User: How can a small helical protein grip a surface made mostly of strands, where aromatic rings and greasy side chains lie among charges of both signs? My target is the DUF5590 domain-containing protein from Priestia taiwanensis, and I have a 64-residue minibinder.

Target: MYYYIMNSKIPNETEALNRAKQEANITEVYSTNYYHGTCAKERENCSGETNAYTVFIGADNEDAEVIVFIPEEGGEAVSVKKDEGITEEKALSLVTAHDDVAEMKSIRLGIDVHNRPIWEFTFVDTRGLLTYRQVIFKTGELSSRYALPK

Starting binder: MDEELSFNQLKSFLYKYAQDQGKDYEKDEPYKKALKLLDYNSKKDLTDEEFEELVKEIYKIIEQ

Co-folded model of the target and the binder:
Amino acid sequence: MYYYIMNSKIPNETEALNRAKQEANITEVYSTNYYHGTCAKERENCSGETNAYTVFIGADNEDAEVIVFIPEEGGEAVSVKKDEGITEEKALSLVTAHDDVAEMKSIRLGIDVHNRPIWEFTFVDTRGLLTYRQVIFKTGELSSRYALPK
Amino acid sequence: MDEELSFNQLKSFLYKYAQDQGKDYEKDEPYKKALKLLDYNSKKDLTDEEFEELVKEIYKIIEQ
Repeated sequence: MYYYIMNSKIPNETEALNRAKQEANITEVYSTNYYHGTCAKERENCSGETNAYTVFIGADNEDAEVIVFIPEEGGEAVSVKKDEGITEEKALSLVTAHDDVAEMKSIRLGIDVHNRPIWEFTFVDTRGLLTYRQVIFKTGELSSRYALPK
Repeated sequence: MDEELSFNQLKSFLYKYAQDQGKDYEKDEPYKKALKLLDYNSKKDLTDEEFEELVKEIYKIIEQ
């Protein structure tokens, strides 16, 4: 069975969806993604060194568009309305204006080590280094950045 | 200015990199080899220089 290619590696998706319905009142799901992060308060309340999140974008019972982060390994779900933060387009403009981007690889919603929703950018910078840049979803503040040495 | 990587961020990076390639880091090479190397070194008290060399080794393994 070659299911793993078709399933995009979202373990426990059904349980995560049930939590999103009950805890964030999501009633319609537009997309589902998986984010590999580091635990909120990363050294204390995680069962492991990392924590992954199932990320739902959808509508709640008041027809508001919401983003819901369900941690795989425990911890509280995080929910925000999409209009409480900056758009992907705005976040992209901030990153390209501030960072020396040579090649953008990906943009995804995630959550940082302080349990704040983020836009996370993966790009190759003008030094040729693969770089991860976070932008705070609610404020547009450019926050964590790390690059892999060669 | 770049932040220093931690072990947790390096492990998270490996997972993200495999995901971006549509691969399973537990089953697919070269990510499985890289994860074993990372886990082996997680038990050690590495100097900053040794950790930087580990980061480069991990990246070399998966970039091939």

Reply: It has to bury nonpolar surface without stranding polar groups. We can compare each mutant with the running best, initially your starting binder. All structures and binding effects here are computed predictions, not laboratory measurements.

User: Does Q9A, in the binder's first helix, weaken binding?

Reply: No, predicted binding looks unaffected. Glutamine packs against target Y146, while alanine only grazes it and T38, suggesting that the amide contributes little. The starting binder stays.

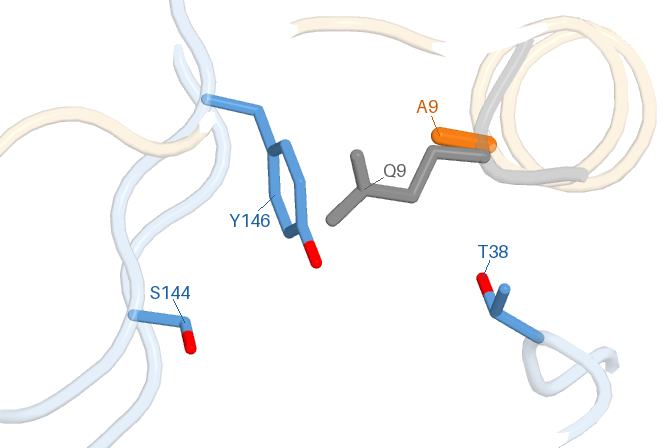
Q9A beside target T38, S144 and Y146, with the old side chain gray, the new one orange and target residues blue. Throughout, dashed lines are the polar contacts of just the one model drawn; the text counts only contacts that most of the models share.

User: Assess whether E3Y, in the N-terminal loop, damages binding.

Reply: It does; predicted binding suffers. Glutamate hydrogen-bonds to target S144, and its backbone pairs with that of R145. Tyrosine gives up both to lean on Y146, apparently a poor trade. The swap is dropped.

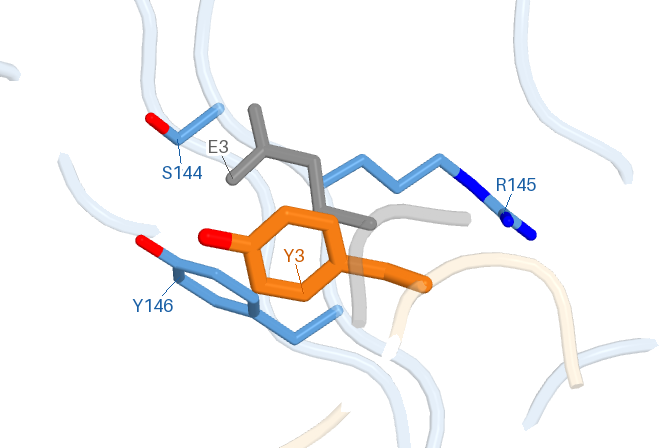
E3Y with target S144, R145 and Y146.

User: Does M1Y, at the tip of that loop, reduce affinity?

Reply: Yes, it is predicted to. Methionine hardly reaches target R145, whereas tyrosine packs against it and forms a hydrogen bond. However, binder Y15, Y25 and K56 lose packing elsewhere, which may outweigh the gains. M1 stays.

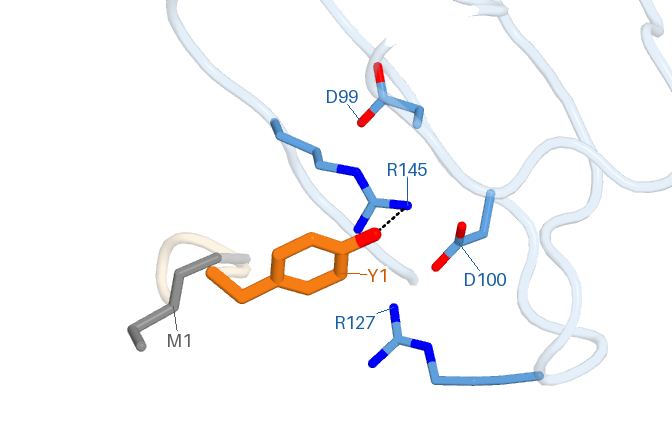
M1Y near target D99, D100, R127 and R145.

User: If N8L were made in the first helix, would binding suffer?

Reply: No, it should hold steady. Asparagine brushes target T38 and E49, and leucine packs against those and G48. Covering this polar patch brings no evident benefit, so N8 stays.

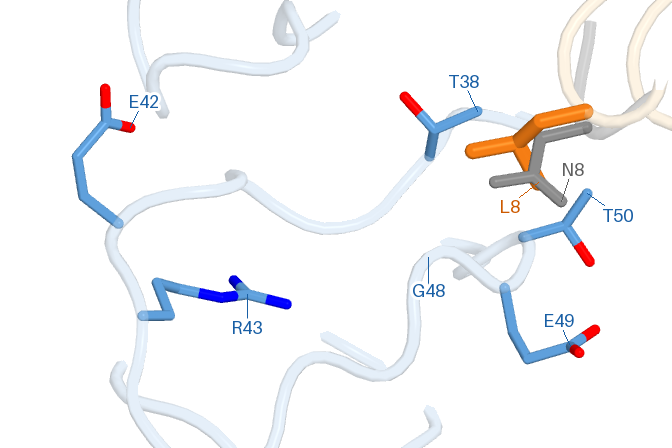
N8L near target T38, G48 and E49.

User: Do D20Y in the first helix and K56Y in the third together weaken binding?

Reply: Yes, severely in the prediction. Position 20 trades its salt bridge with target R108 for packing on K105. Position 56 keeps target K150 but loses P149, and binder Y59 leaves target L130. The broken charge pair is a plausible cause, though neither swap is isolated. Both are dropped.

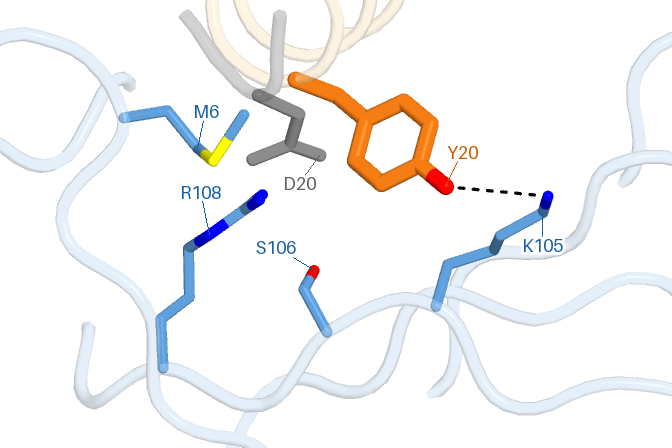
D20Y with target K105, S106 and R108.

User: Assess whether Q9I, in the first helix, damages binding.

Reply: It doesn't; predicted binding improves. Isoleucine keeps glutamine's contact with target Y146 and adds T38, while binder F13 shifts from target L130 to Y146. A branched hydrocarbon probably fills this space better than an amide or alanine's methyl. This mutant becomes the running best.

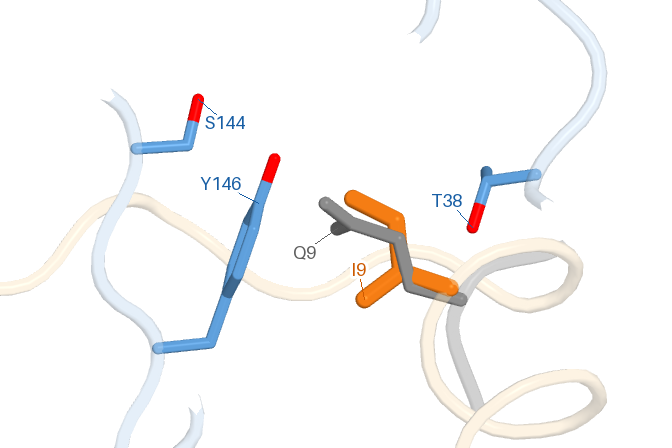
Q9I with target T38, S144 and Y146.

User: Do D2W in the N-terminal loop and I9H in the first helix reduce affinity?

Reply: Yes, computed affinity falls. Aspartate forms salt bridges with target R127 and R145, whereas tryptophan only skims R145. Histidine still touches target T38 and Y146 but is more polar than isoleucine. Either swap could be responsible, and neither is kept.

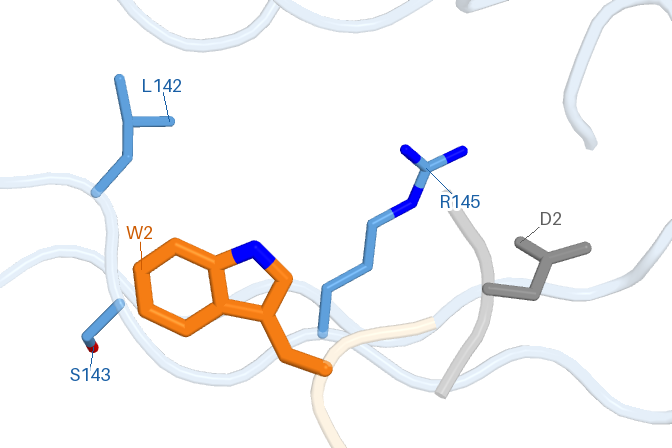
D2W near target S143 and R145, with the old binder laid onto the new pose.

User: If N8W and K16Y were both made in the first helix, would binding suffer?

Reply: Yes, it is expected to suffer badly. No reliable pose emerges, so the new contacts are unknown. N8 is peripheral, but K16 lies against target Y35, H36 and Y132 and forms a salt bridge with E120. Lost charge or added bulk could be to blame. Both swaps are dropped.

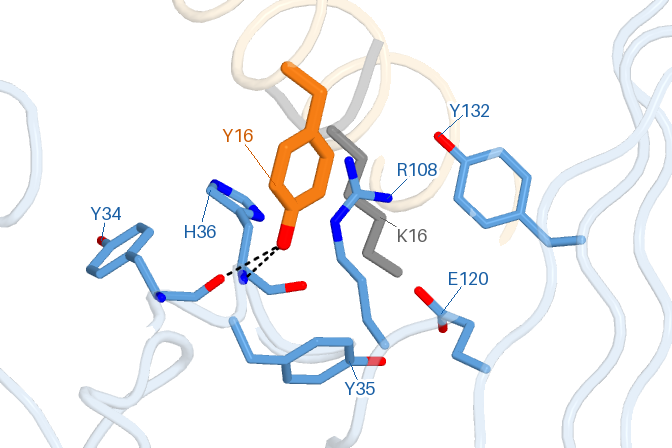
K16Y with target Y35, H36, E120 and Y132.

User: Does K16R alone weaken binding?

Reply: No, it is predicted to strengthen it. Arginine keeps the salt bridge with target E120. It gives up lysine's Y132 contact and hydrogen bond to Y35, but bonds to the H36 backbone and engages R108. Its broad, flat guanidinium group probably serves several partners at once. The running best now carries Q9I and K16R.

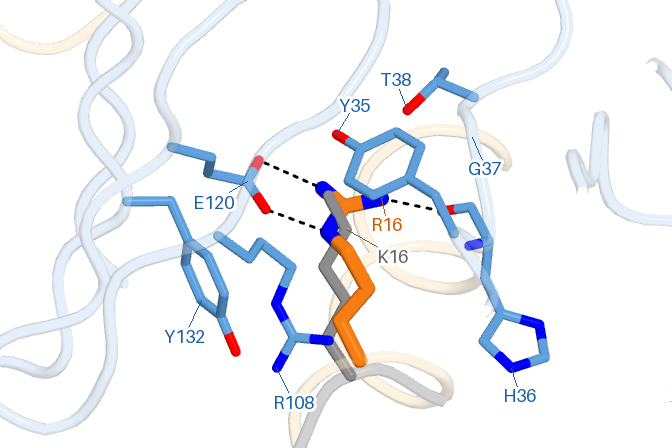
K16R among target Y35, H36, R108 and E120.

User: Assess whether L10W with Q19Y, both in the first helix, damages binding.

Reply: It does; modelled binding drops sharply. Tryptophan touches target L148, as leucine does. Tyrosine abandons glutamine's hydrogen bonds to target R108 and the Y34 backbone, and reaches target K9. The pose shifts and binder D2 loses its salt bridges, suggesting that one or both rings fit poorly. Neither is kept.

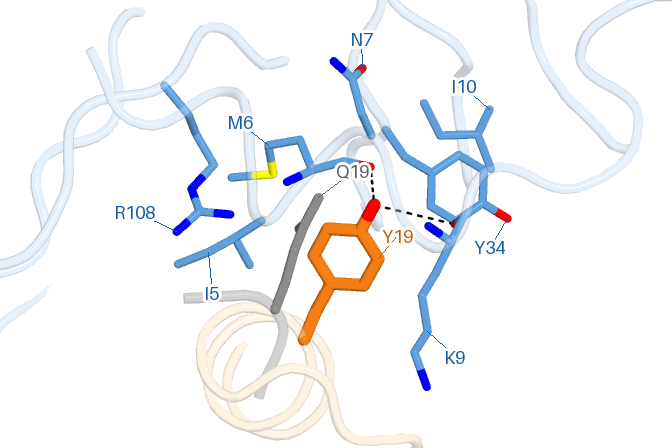
Q19Y near target K9, Y34 and R108.

User: Does E26K, in the loop after the first helix, reduce affinity?

Reply: No, the prediction leaves it as is. Neither residue makes lasting contact with the target, which probably explains why reversing the charge matters so little. E26 stays.

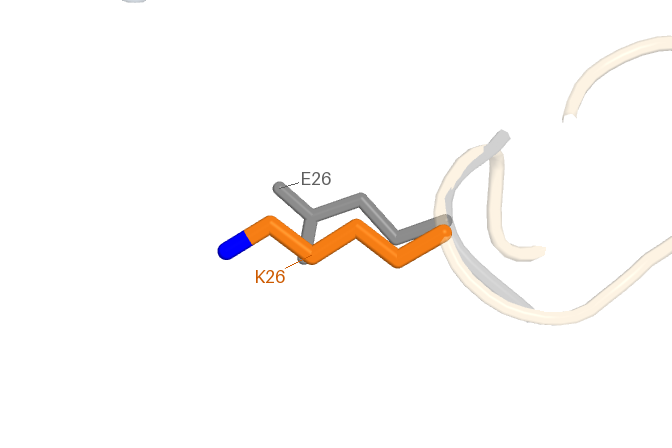
E26K, with no target residue close enough to draw.

User: If E3Q were made in the N-terminal loop, would binding suffer?

Reply: Yes, it is predicted to. Here glutamate hydrogen-bonds to target S144 and Y146 and pairs with the R145 backbone. Glutamine holds none of these, and binder D2 loses its salt bridges too. Since the side chains are similar in size, the negative charge probably helps seat this loop near the target's arginines. The swap is dropped.

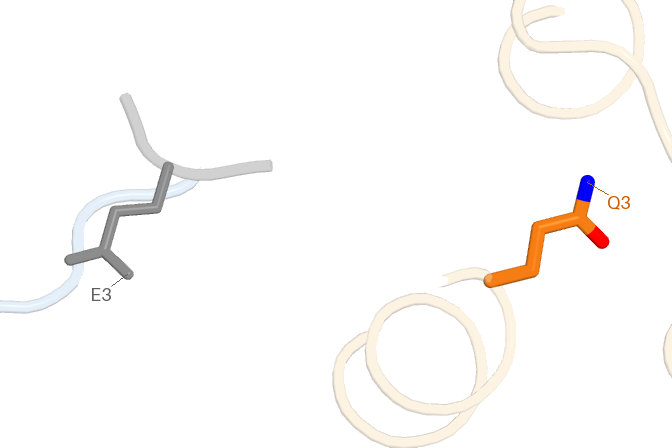
E3Q, with the old binder laid onto the new pose and no target residue close enough to draw.

User: Does L5R, in the same loop, weaken binding?

Reply: Yes, predicted binding is much weaker. Leucine rests on target Y146 and L148, while arginine finds no stable partner. Binder D2's salt bridges and E3's bond to target S144 also disappear. A charge seems ill suited to this greasy patch, so L5 stays.

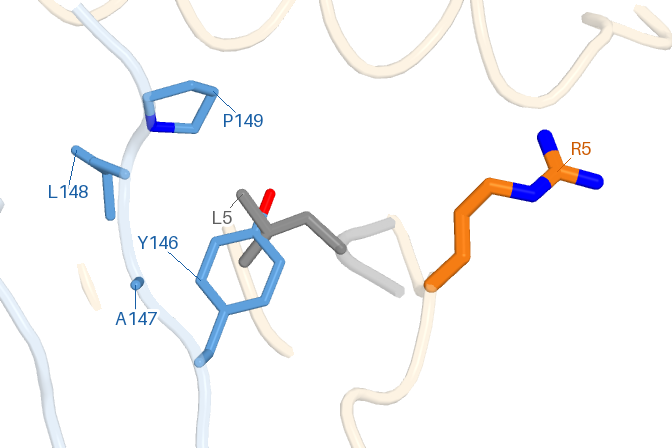
L5R beside target Y146 and L148.

User: Assess whether E3D in that loop, with F13I in the first helix, damages binding.

Reply: It doesn't; computed binding improves. Aspartate loses the hydrogen bonds to target S144 and Y146 but keeps the charge and backbone pairing, and adds a bond to the R145 backbone. Isoleucine packs on target Y132, Y146 and L148, as phenylalanine does. The smaller side chains may fit more snugly, but the credit cannot be divided. Both join the running best.

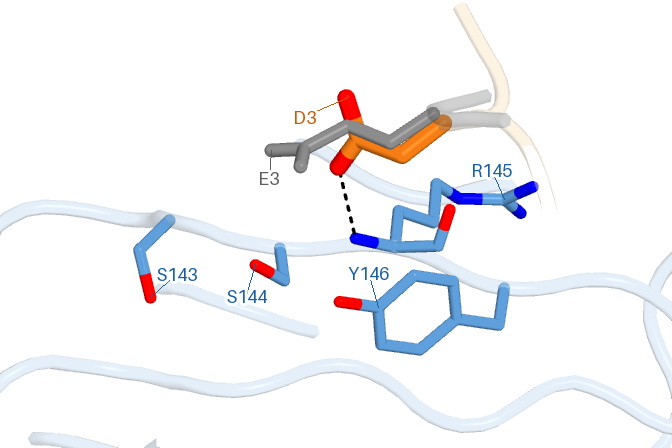
E3D with target S144, R145 and Y146.

User: Do D2Q in the loop and Y17I in the first helix reduce affinity?

Reply: Yes, they are expected to. Glutamine exchanges the salt bridges with target R127 and R145 for contacts with Y146 and A147. Isoleucine only grazes target L130, where tyrosine packs. Either loss could matter, and both swaps are dropped.

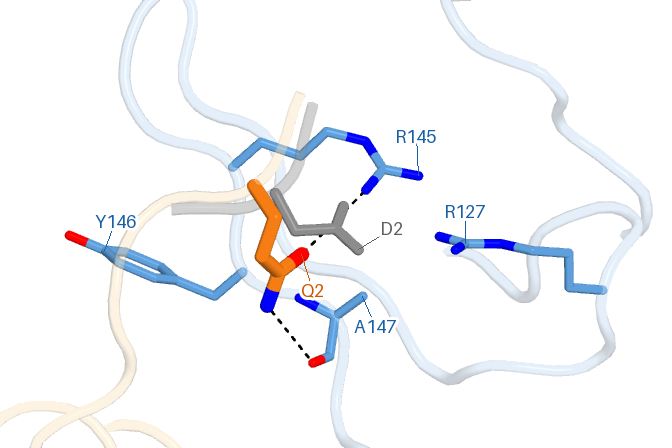
D2Q with target R127, R145, Y146 and A147.

User: If L5I in the loop and N8T in the first helix were made, would binding suffer?

Reply: No, it should hold steady. Isoleucine keeps target Y146 and regains L148. Threonine reaches beyond target E49 to T38, G48 and T50, but binder S12 loses its hydrogen bond to T38. Gains and losses may cancel, and the running best is unchanged.

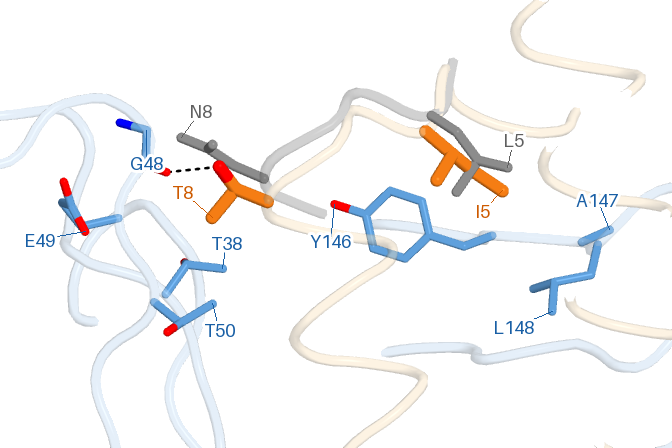
N8T and L5I near target T38, G48, E49, Y146 and L148.

User: Does Y59F, in the third helix, weaken binding?

Reply: No, predicted binding looks unaffected. Either ring packs against target L130 and K150, and phenylalanine also touches L148. The hydroxyl seems dispensable, but removing it gains nothing, so Y59 stays.

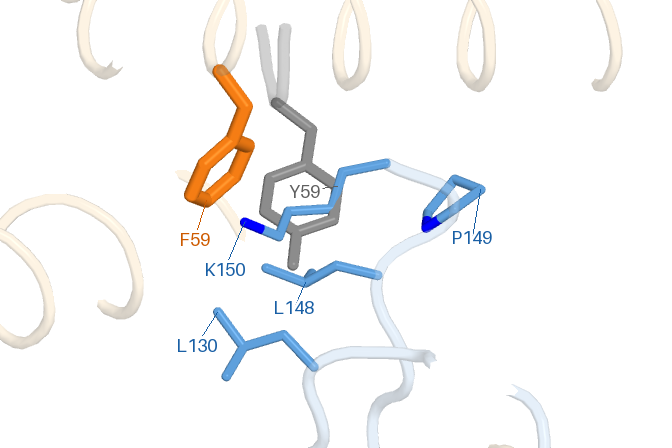
Y59F with target L130, L148 and K150.

User: Assess whether E52N, also in the third helix, damages binding.

Reply: It doesn't; modelled binding is stable. Glutamate rests against target P149, which the shorter asparagine scarcely reaches. That contact appears to matter little. E52 stays.

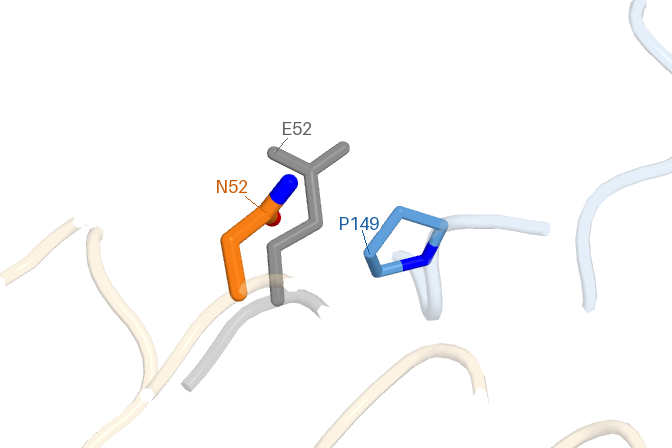
E52N beside target P149.

User: Does N8A, in the first helix, reduce affinity?

Reply: No, predicted affinity is essentially unchanged. Alanine still touches target E49, although binder S12 moves from target T38 to G37. As with leucine and threonine, this position seems tolerant. N8 stays.

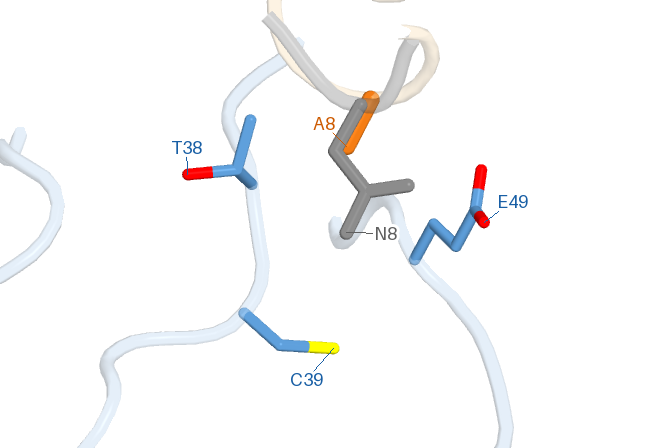
N8A near target T38, C39 and E49.

User: Which design is best overall, and what does this target want?

Reply: The mutant carrying E3D, Q9I, F13I and K16R, which is predicted to bind far better than the start.

Final binder: MDDELSFNILKSILYRYAQDQGKDYEKDEPYKKALKLLDYNSKKDLTDEEFEELVKEIYKIIEQ

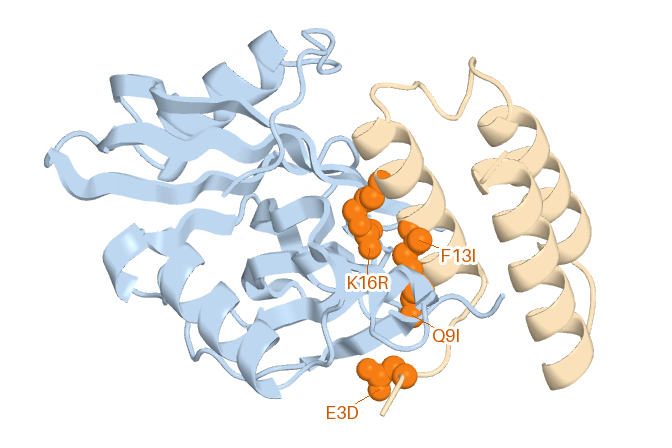
The final complex, with the target pale blue, the binder pale orange and side chains that differ from the start as orange spheres.

The predictions favor compact hydrophobic side chains at binder positions 5, 9 and 13, covering target Y146 and its neighbors T38, Y132 and L148. Binder Y17 and a ring at 59 cover target L130.

Around that patch, they favor complementary charges: arginine at binder 16 for target E120, and an acid at 3, where the backbone pairs with target R145. Binder D2, facing target R127 and R145, and D20, facing R108, also look worth keeping, although each is replaced only alongside another swap.

Binder positions 8, 26 and 52 tolerate change with little predicted effect. The predictions argue against arginine at 5, neutralizing position 3, and adding large aromatics at the N-terminus or in place of the first helix's polar contacts.